An antibody Fv against the CRISPR protein Csm2

A tryptophan, the only one in the target sequence, lay among the helices that formed most of the binding site on the CRISPR system Cms protein Csm2 from Syntrophobacterales. Around the site, aliphatic and aromatic side chains mingled with glutamates and arginines. All structures and effects on binding described here were predicted by computation, and none was measured.

Target sequence: MSKQSVKGPLDEHVETFKKELRRLDELTADRLVEIARVVGEDLKVRDIKLNQIRRFLDGVRKVEADLSRRDADFSRVRDKIVLLQPKLAYAAGRHSELRKFAEILEAAVRSGAEKEENFWKLLRFIEGVIAYHRFYGGKES

Starting antibody: VH: QVQLVQSGAEVKKPGASVKVSCKASGYILRNYRFHWVRQAPGQGLEYMGWIYAKNGATNYAQKFQGRVTMTRDTSISTVYMEVRRLRSDDTAVYYCATKEFLDVVWGQGTLVTVSS VL: DIVMTQSPSSLSASVGDRVTITCRASQNIIIWLHWYQHEPGKAPKLLIYAADFRAGGVTSRFSGSGSGTDFTLTISTLQPEDFATYYCLQSFSERFTFGGGTKVDIK

Folding the sequences together gives this model.
């Protein structure tokens, strides 16, 4: 039995944000932060706990570490960036309230996998989402 | 997580210079800002400035303008901080630090003692 | 620069006590506040990052809370090894700034 018709700030913005996040290299820092704020607020409104996306966040940390290695090549790291998407899908399969979040992040991850510049913007975006989730009162567990 | 390893302790006379190194072994520095912070005996932490490893851009705190130079050698994953015209009140432990996803990583510190 | 006001500057406590330390930022830093434990002659030890994330290997008696401008570090049951100086640090801006520190001494 689904108990989720919870309305949140993402409801009216999903398609617009997906389009914008598909082009991370075209977004200003200010716009990226504003999208992150709305997404982070939506996570709080939907009562999402950060532990529910732990595998995704751990994956993000691993990609950052791998891309930062001296012998790193973006083409070799790209597949690991793409593989962040299954981690989101898994979380959304277990928690239907994550579906809109997963759609938003899928667009951002696809853009982040296209080139290194976009990955660093993806990292900042995810940090912003986490920051605002906690800022609005979201919890780890 | 990156590990930052700093050069060893140094003893200097007033008027000399000191250059402290900070190595991120096995990592490419290019997308990180490296911050330098010091703590004099019995004092709080004091911010000195940063270097952006990708292009070598620097930003020095006003107190240190003209006396501090930060450089990097990306081929050996190392940043440097040099203080010139040392005074006794430059005696401190000097730390490097960098931001990673969500957190800040610190080097172990380098004691610089300035005495006559 | 973002001014970090940490209080108290020192306190005396006994083993087993609950200790709270606060930092207030002069502007909204969202969650970008970190707590460090520092013993003279050693590197600062990260306890809490991004307001309330516990660093790896840090015992659960340390916890952080807060967001925006007001942040708290709590030691639930003080242990002998916790007598040290504690600092908050903000990483929100390009230039880090620090609280003045809180020295926790044995009573």
């Amino acid at each position: 039995m689904s108990k989720q018709s919870v309305k949140g700030p993402l409801d009216e913005h999903v398609e617009t944000f997906k389009k914008e996040l598909r082009r991370l290299d075209e977004l200003t820092a200010d716009r990226l932060v504003e999208i992150a704020r709305v997404v982070g607020e939506d996570l709080k409104v939907r009562d999402i706990k950060l532990n529910q996306i732990r595998r995704f966040l751990d994956g993000v940390r691993k990609v950052e570490a791998d891309l930062s290695r001296r012998d790193a090549d973006f083409s070799r790291v790209r597949d690991k960036i793409v593989l962040l998407q299954p981690k989101l899908a898994y979380a959304a399969g277990r928690h239907s309230e994550l579906r809109k979040f997963a759609e938003i992040l899928e667009a951002a991850v696809r853009s982040g996998a296209e080139k290194e510049e976009n990955f660093w913007k993806l990292l900042r975006f995810i940090e912003g989402v986490i920051a605002y989730h906690r800022f609005y009162g979201g919890k780890e567990s | 997580q990156v590990q930052l390893v700093q050069s060893g302790a140094e003893v200097k006379k007033p008027g000399a210079s000191v250059k402290v190194s900070c190595k991120a072994s096995g990592y490419i520095l290019r997308n990180y800002r490296f911050h330098w912070v010091r703590q004099a005996p019995g004092q709080g932490l004091e911010y000195m400035g940063w270097i952006y490893a990708k292009n070598g851009a620097t930003n020095y705190a006003q107190k240190f303008q003209g006396r501090v130079t930060m450089t990097r050698d990306t081929s050996i994953s190392t940043v440097y901080m040099e203080v010139r015209r040392l005074r006794s009140d430059d005696t401190a432990v000097y730390y490097c630090a960098t931001k990673e996803f969500l957190d800040v990583v610190w080097g172990q510190g380098t004691l610089v003692t300035v005495s006559s | 620069d973002i001014v970090m006001t940490q209080s108290p500057s020192s306190l005396s406590a006994s083993v087993g006590d609950r200790v709270t330390i606060t930092c207030r930022a002069s502007q909204n830093i969202i969650i970008w506040l970190h707590w460090y434990q520092h013993e003279p002659g050693k590197a600062p030890k990260l306890l809490i990052y991004a307001a309330d994330f516990r660093a790896g290997g840090v015992t659960s008696r340390f916890s952080g809370s807060g967001s925006g401008t007001d942040f708290t570090l709590t030691i639930s049951t003080l242990q002998p090894e916790d007598f040290a100086t504690y600092y908050c640090l903000q990483s929100f801006s390009e230039r880090f700034t620090f609280g003045g520190g809180t020295k926790v001494d044995i009573k």

Residues were numbered sequentially along each chain. Every mutant was made from the baseline, the best design up to that point, and compared with it.

The first mutant changed heavy-chain arginine 30 to phenylalanine, heavy-chain phenylalanine 101 to histidine and light-chain aspartate 52 to arginine. Arg30 and Asp52 had formed salt bridges with target Glu116 and Arg134, respectively. Phe101, in CDR-H3, had nestled among target Val60, Arg61, Leu123, Ile126, Glu127 and Ile130. Judged against the baseline, the changes conferred greatly diminished predicted binding. No reliable complex emerged, perhaps because both bridges were removed while a polar ring replaced a hydrophobic one.

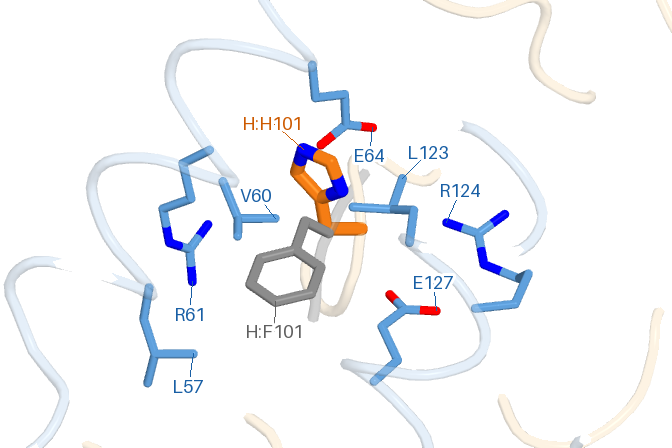
Heavy-chain phenylalanine 101 to histidine, overlaid on the earlier pose near target Val60, Leu123 and Glu127, with the old side chain gray, the new one orange and target residues blue. Dashes in these pictures mark polar contacts in a single prediction; the text follows the consensus of the predictions, so the two can differ.

The second mutant changed heavy-chain tyrosine 27 to aspartate and light-chain aspartate 52 to glutamine. Tyr27 had rested on target Ser68, and Asp52 had paired with target Arg134. The mutant came out behind the baseline in the prediction. The antibody bound differently, with Asp27 making no lasting contact and Gln52 grazing target Tyr132. Losing either the aromatic packing or the charge pair could have contributed.

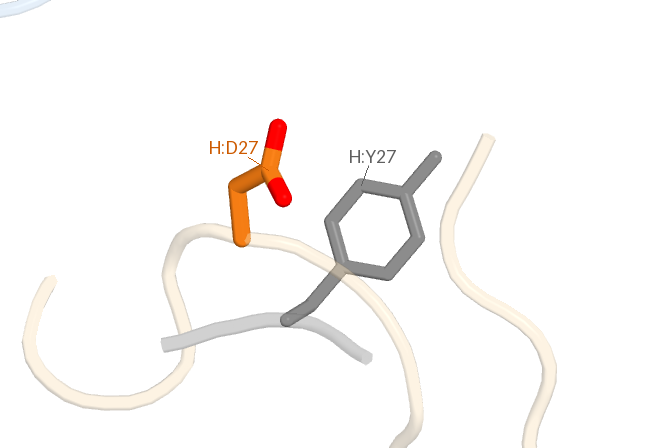
Heavy-chain tyrosine 27 to aspartate, with the old binder overlaid on the new pose and no target residue close enough to draw.

The third mutant changed heavy-chain glycine 26 to asparagine and light-chain aspartate 52 to arginine. Gly26 had shared a backbone hydrogen bond with target Arg70, while Asp52 had bridged to target Arg134. Predicted affinity was roughly maintained. The pose changed, however: Asn26 had no steady partner, and Arg52 hydrogen-bonded to target Tyr132. A different arrangement apparently could compensate for the lost bridge. The starting design remained the baseline.

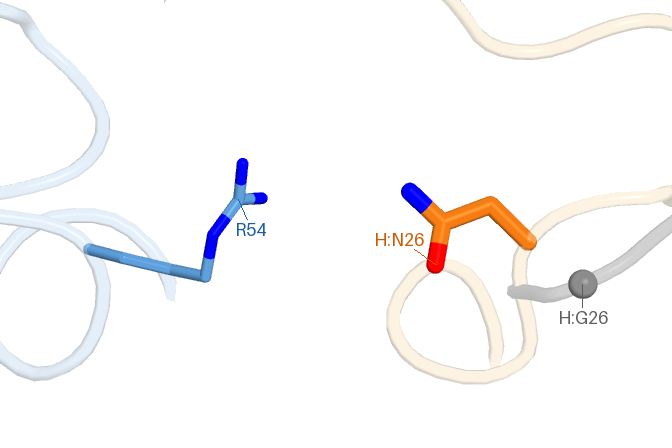
Heavy-chain glycine 26 to asparagine near target Arg54, with the old binder overlaid on the new pose.

The fourth mutant changed heavy-chain tyrosine 27 to glutamate and phenylalanine 101 to asparagine, replacing the rings that met target Ser68 and the pocket around target Leu123. Introducing them sharply decreased predicted affinity. No dependable pose was found. A small polar amide was probably a poor match for the pocket's hydrocarbon walls, although the glutamate may also have mattered.

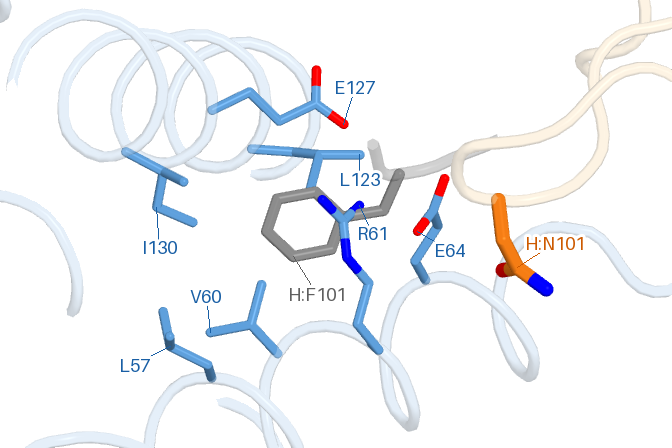
Heavy-chain phenylalanine 101 to asparagine, with target Val60, Leu123 and Ile130.

The fifth mutant changed heavy-chain isoleucine 28 to arginine, heavy-chain arginine 30 to threonine and light-chain phenylalanine 96 to tryptophan. Ile28 had lain against target Arg69 and Arg70, its backbone bonded to target Ser68. Arg30 had paired with target Glu116, and Phe96 had no steady contact. Together they appeared to improve modelled binding, and this mutant became the baseline. Arg28 kept the backbone bond, took over the Glu116 bridge and added a hydrogen bond to the backbone of target Leu67. Thr30 and Trp96 made no stable contacts. The likeliest explanation was that an arginine at position 28 could satisfy both the acid and the backbone.

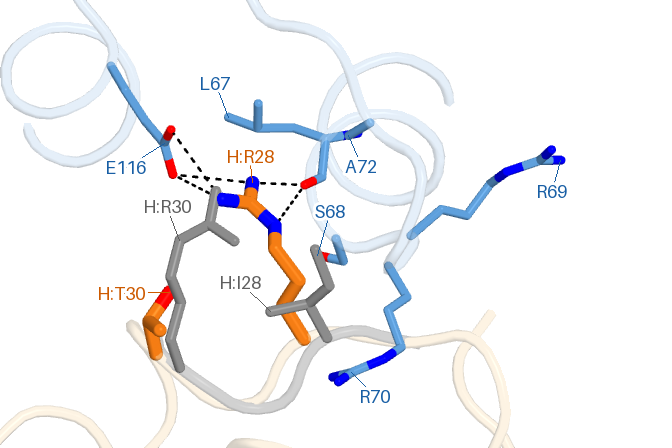
Heavy-chain isoleucine 28 to arginine and arginine 30 to threonine, with target Leu67, Ser68, Arg70 and Glu116.

The sixth mutant changed heavy-chain tyrosine 52 to asparagine, asparagine 55 to aspartate and valine 104 to alanine. None of the old residues had touched the target consistently. Placed in the baseline, the changes shifted predicted binding unfavorably. The new residues were equally disengaged, so contacts did not explain the loss.

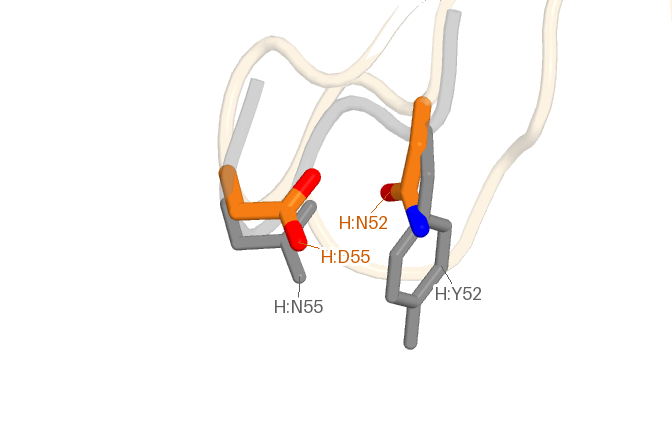
Heavy-chain tyrosine 52 to asparagine and asparagine 55 to aspartate, with no target residue near enough to draw.

The seventh mutant changed heavy-chain asparagine 31 to histidine, heavy-chain tyrosine 52 to asparagine and light-chain arginine 54 to leucine. Only Asn31 had held a steady contact, against target Trp120. Relative to the baseline, the changes conferred improved predicted binding, and all were carried forward. His31 still met Trp120 and also packed and hydrogen-bonded with target Ser68, while heavy-chain Tyr32 lost its bond to target Glu64. An imidazole, both aromatic and polar, plausibly suited these neighbors. The other two residues stayed out of contact, but indirect contributions could not be excluded.

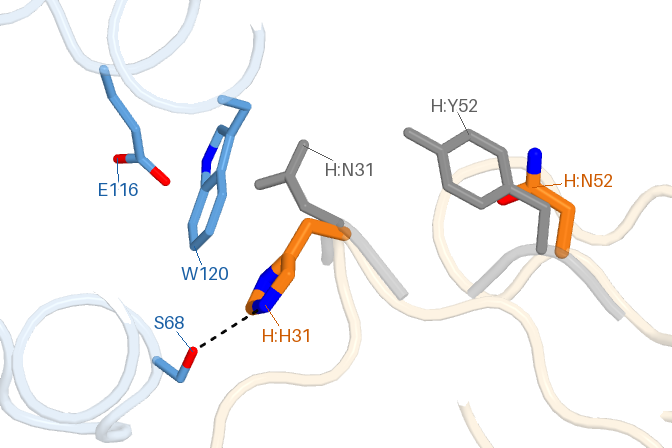
Heavy-chain asparagine 31 to histidine and tyrosine 52 to asparagine, with target Ser68, Glu116 and Trp120.

The eighth mutant changed light-chain isoleucine 30 to alanine and isoleucine 31 to leucine. Ile30 had covered target Ala131, Tyr132 and Phe135, and Ile31 had met target Ala131 and Arg134. The prediction put this mutant behind the baseline. Leu31 additionally reached target Ile130, but Ala30 lost Tyr132. Heavy-chain Phe101 gave up Ile130, light-chain Phe53 and Ser67 lost packing contacts, and light-chain Asp52 came near the like charge of target Glu140. The reshaped pair probably fitted this helix less snugly.

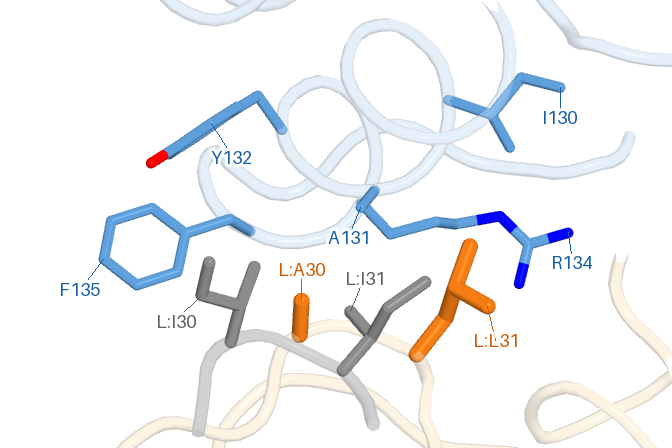
Light-chain isoleucine 30 to alanine and isoleucine 31 to leucine, with target Ile130, Ala131, Tyr132, Arg134 and Phe135.

The ninth mutant changed light-chain aspartate 52 to serine and serine 91 to threonine. Asp52 had been the partner of target Arg134, whereas Ser91 had no regular contact. Computed affinity decreased steeply. In an altered pose, Ser52 had no partner and Thr91 only brushed target Arg124. Every mutant replacing Asp52 had moved or lost its pose, suggesting that the bridge helped orient the antibody, though it was never changed alone.

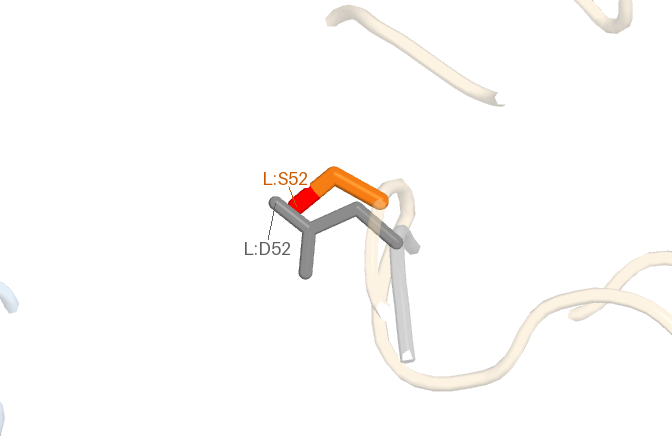
Light-chain aspartate 52 to serine, with the old binder overlaid on the new pose and no target residue within drawing range.

The tenth mutant changed heavy-chain alanine 57 to asparagine and light-chain tryptophan 32 to glutamine. Ala57 had made no steady contact, while Trp32 had lain over target Glu127 and Ala131. Introducing these changes lowered predicted affinity. Neither new residue engaged the target, although light-chain Phe53 gained contact with target Ile130. A flexible amide probably could not replace the broad indole face.

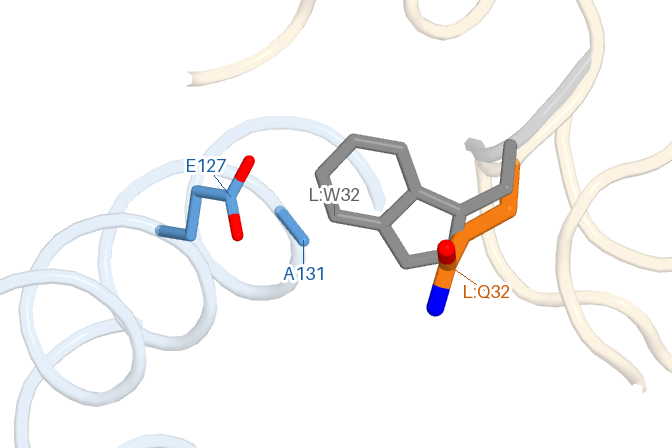
Light-chain tryptophan 32 to glutamine, with target Glu127 and Ala131.

The eleventh mutant changed heavy-chain phenylalanine 101 to leucine, light-chain asparagine 28 to aspartate and light-chain isoleucine 31 to leucine. Phe101 had occupied its pocket, Asn28 had touched target Phe135, and Ile31 had met target Ala131 and Arg134. The combination appeared to impair modelled binding severely. No trustworthy pose remained. Leucine may have underfilled the pocket, but the light-chain changes confounded that reading.

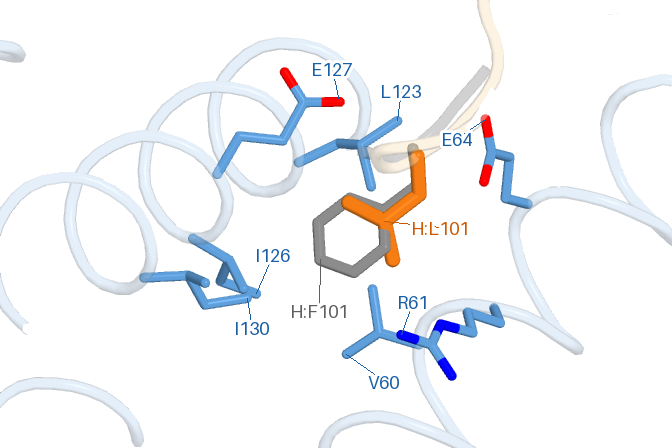
Heavy-chain phenylalanine 101 to leucine, with target Val60, Leu123, Ile126 and Ile130.

The twelfth mutant changed heavy-chain tyrosine 27 to phenylalanine and phenylalanine 101 to isoleucine. Tyr27 had lain along target Ser68 and Arg69, with Phe101 seated between target Val60 and Ile130. Placed in the baseline, the pair shifted predicted binding strongly downward. The complex could not be modelled with confidence. Since position 27 lost only a hydroxyl, the result suggested that the pocket needed a ring's size and flatness as well as hydrophobicity.

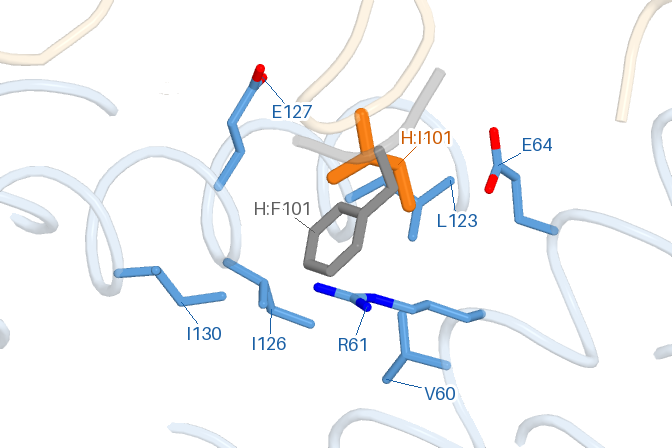
Heavy-chain phenylalanine 101 to isoleucine, with target Val60, Leu123, Ile126 and Ile130.

The thirteenth mutant changed heavy-chain tyrosine 27 to glutamate, heavy-chain phenylalanine 101 to arginine and light-chain tryptophan 32 to threonine. These rings had met target Ser68 and Arg69, the Leu123 pocket, and Glu127 and Ala131, respectively. Compared with the baseline, the changes conferred much weaker predicted binding. No credible pose resulted. Target Glu64 and Glu127 offered nearby negative charge, but an arginine apparently could not offset the lost aromatic packing.

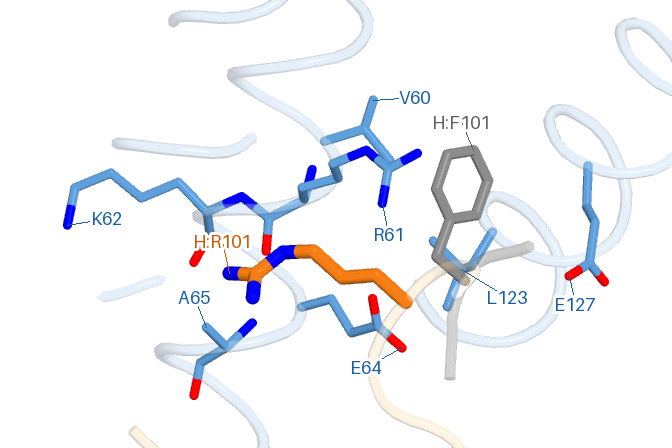
Heavy-chain phenylalanine 101 to arginine, overlaid on the earlier pose near target Arg61, Glu64, Leu123 and Glu127.

The fourteenth mutant changed heavy-chain glutamate 100 to methionine and aspartate 103 to threonine. Glu100 had skimmed target Glu64 and Glu127, and Asp103 had no steady contact. This mutant came out ahead in the prediction and became the baseline. Met100 packed against Glu64, while Thr103 stayed unengaged. Heavy-chain Arg28 gained contact with target Arg69, and heavy-chain His31 let go of target Ser68. Removing two acids from a loop facing glutamates probably eased repulsion.

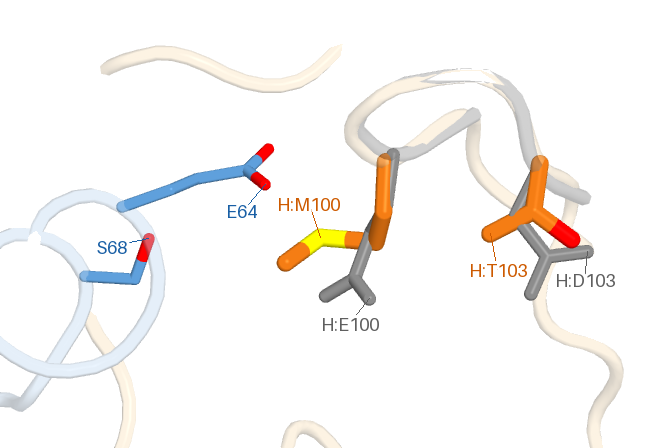
Heavy-chain glutamate 100 to methionine and aspartate 103 to threonine, with target Glu64 and Ser68.

That mutant was the best overall, with a confidently modelled interface and predicted binding far better than at the start. It carried heavy-chain Arg28, Thr30, His31, Asn52, Met100 and Thr103, and light-chain Leu54 and Trp96.

Final antibody: VH: QVQLVQSGAEVKKPGASVKVSCKASGYRLTHYRFHWVRQAPGQGLEYMGWINAKNGATNYAQKFQGRVTMTRDTSISTVYMEVRRLRSDDTAVYYCATKMFLTVVWGQGTLVTVSS VL: DIVMTQSPSSLSASVGDRVTITCRASQNIIIWLHWYQHEPGKAPKLLIYAADFLAGGVTSRFSGSGSGTDFTLTISTLQPEDFATYYCLQSFSERWTFGGGTKVDIK

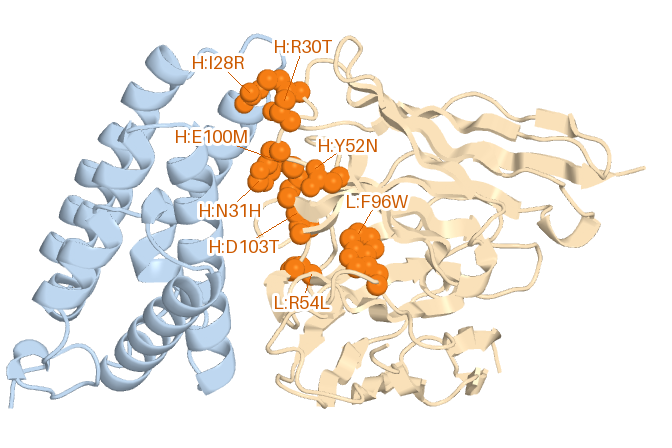
The final complex, with the target pale blue, the binder pale orange and side chains differing from the start as orange spheres.

The predictions favored, above all, phenylalanine at heavy-chain 101, filling the pocket lined by target Val60, Leu123, Ile126 and Ile130. Every mutant replacing it fared far worse, although each carried other changes. Nearby, they favored uncharged residues at heavy-chain 100 and 103. In CDR-H1 they preferred tyrosine at 27, arginine at 28 to reach target Glu116 and the Leu67 backbone, and histidine at 31 against target Trp120. On the light chain, isoleucines 30 and 31 and tryptophan 32 covered the helix from target Glu127 to Phe135, and aspartate 52 paired with target Arg134. The predictions argued against trading these rings and branched side chains for smaller or polar ones, placing acids beside the target's glutamates, and giving up the Arg134 bridge without a compensating contact.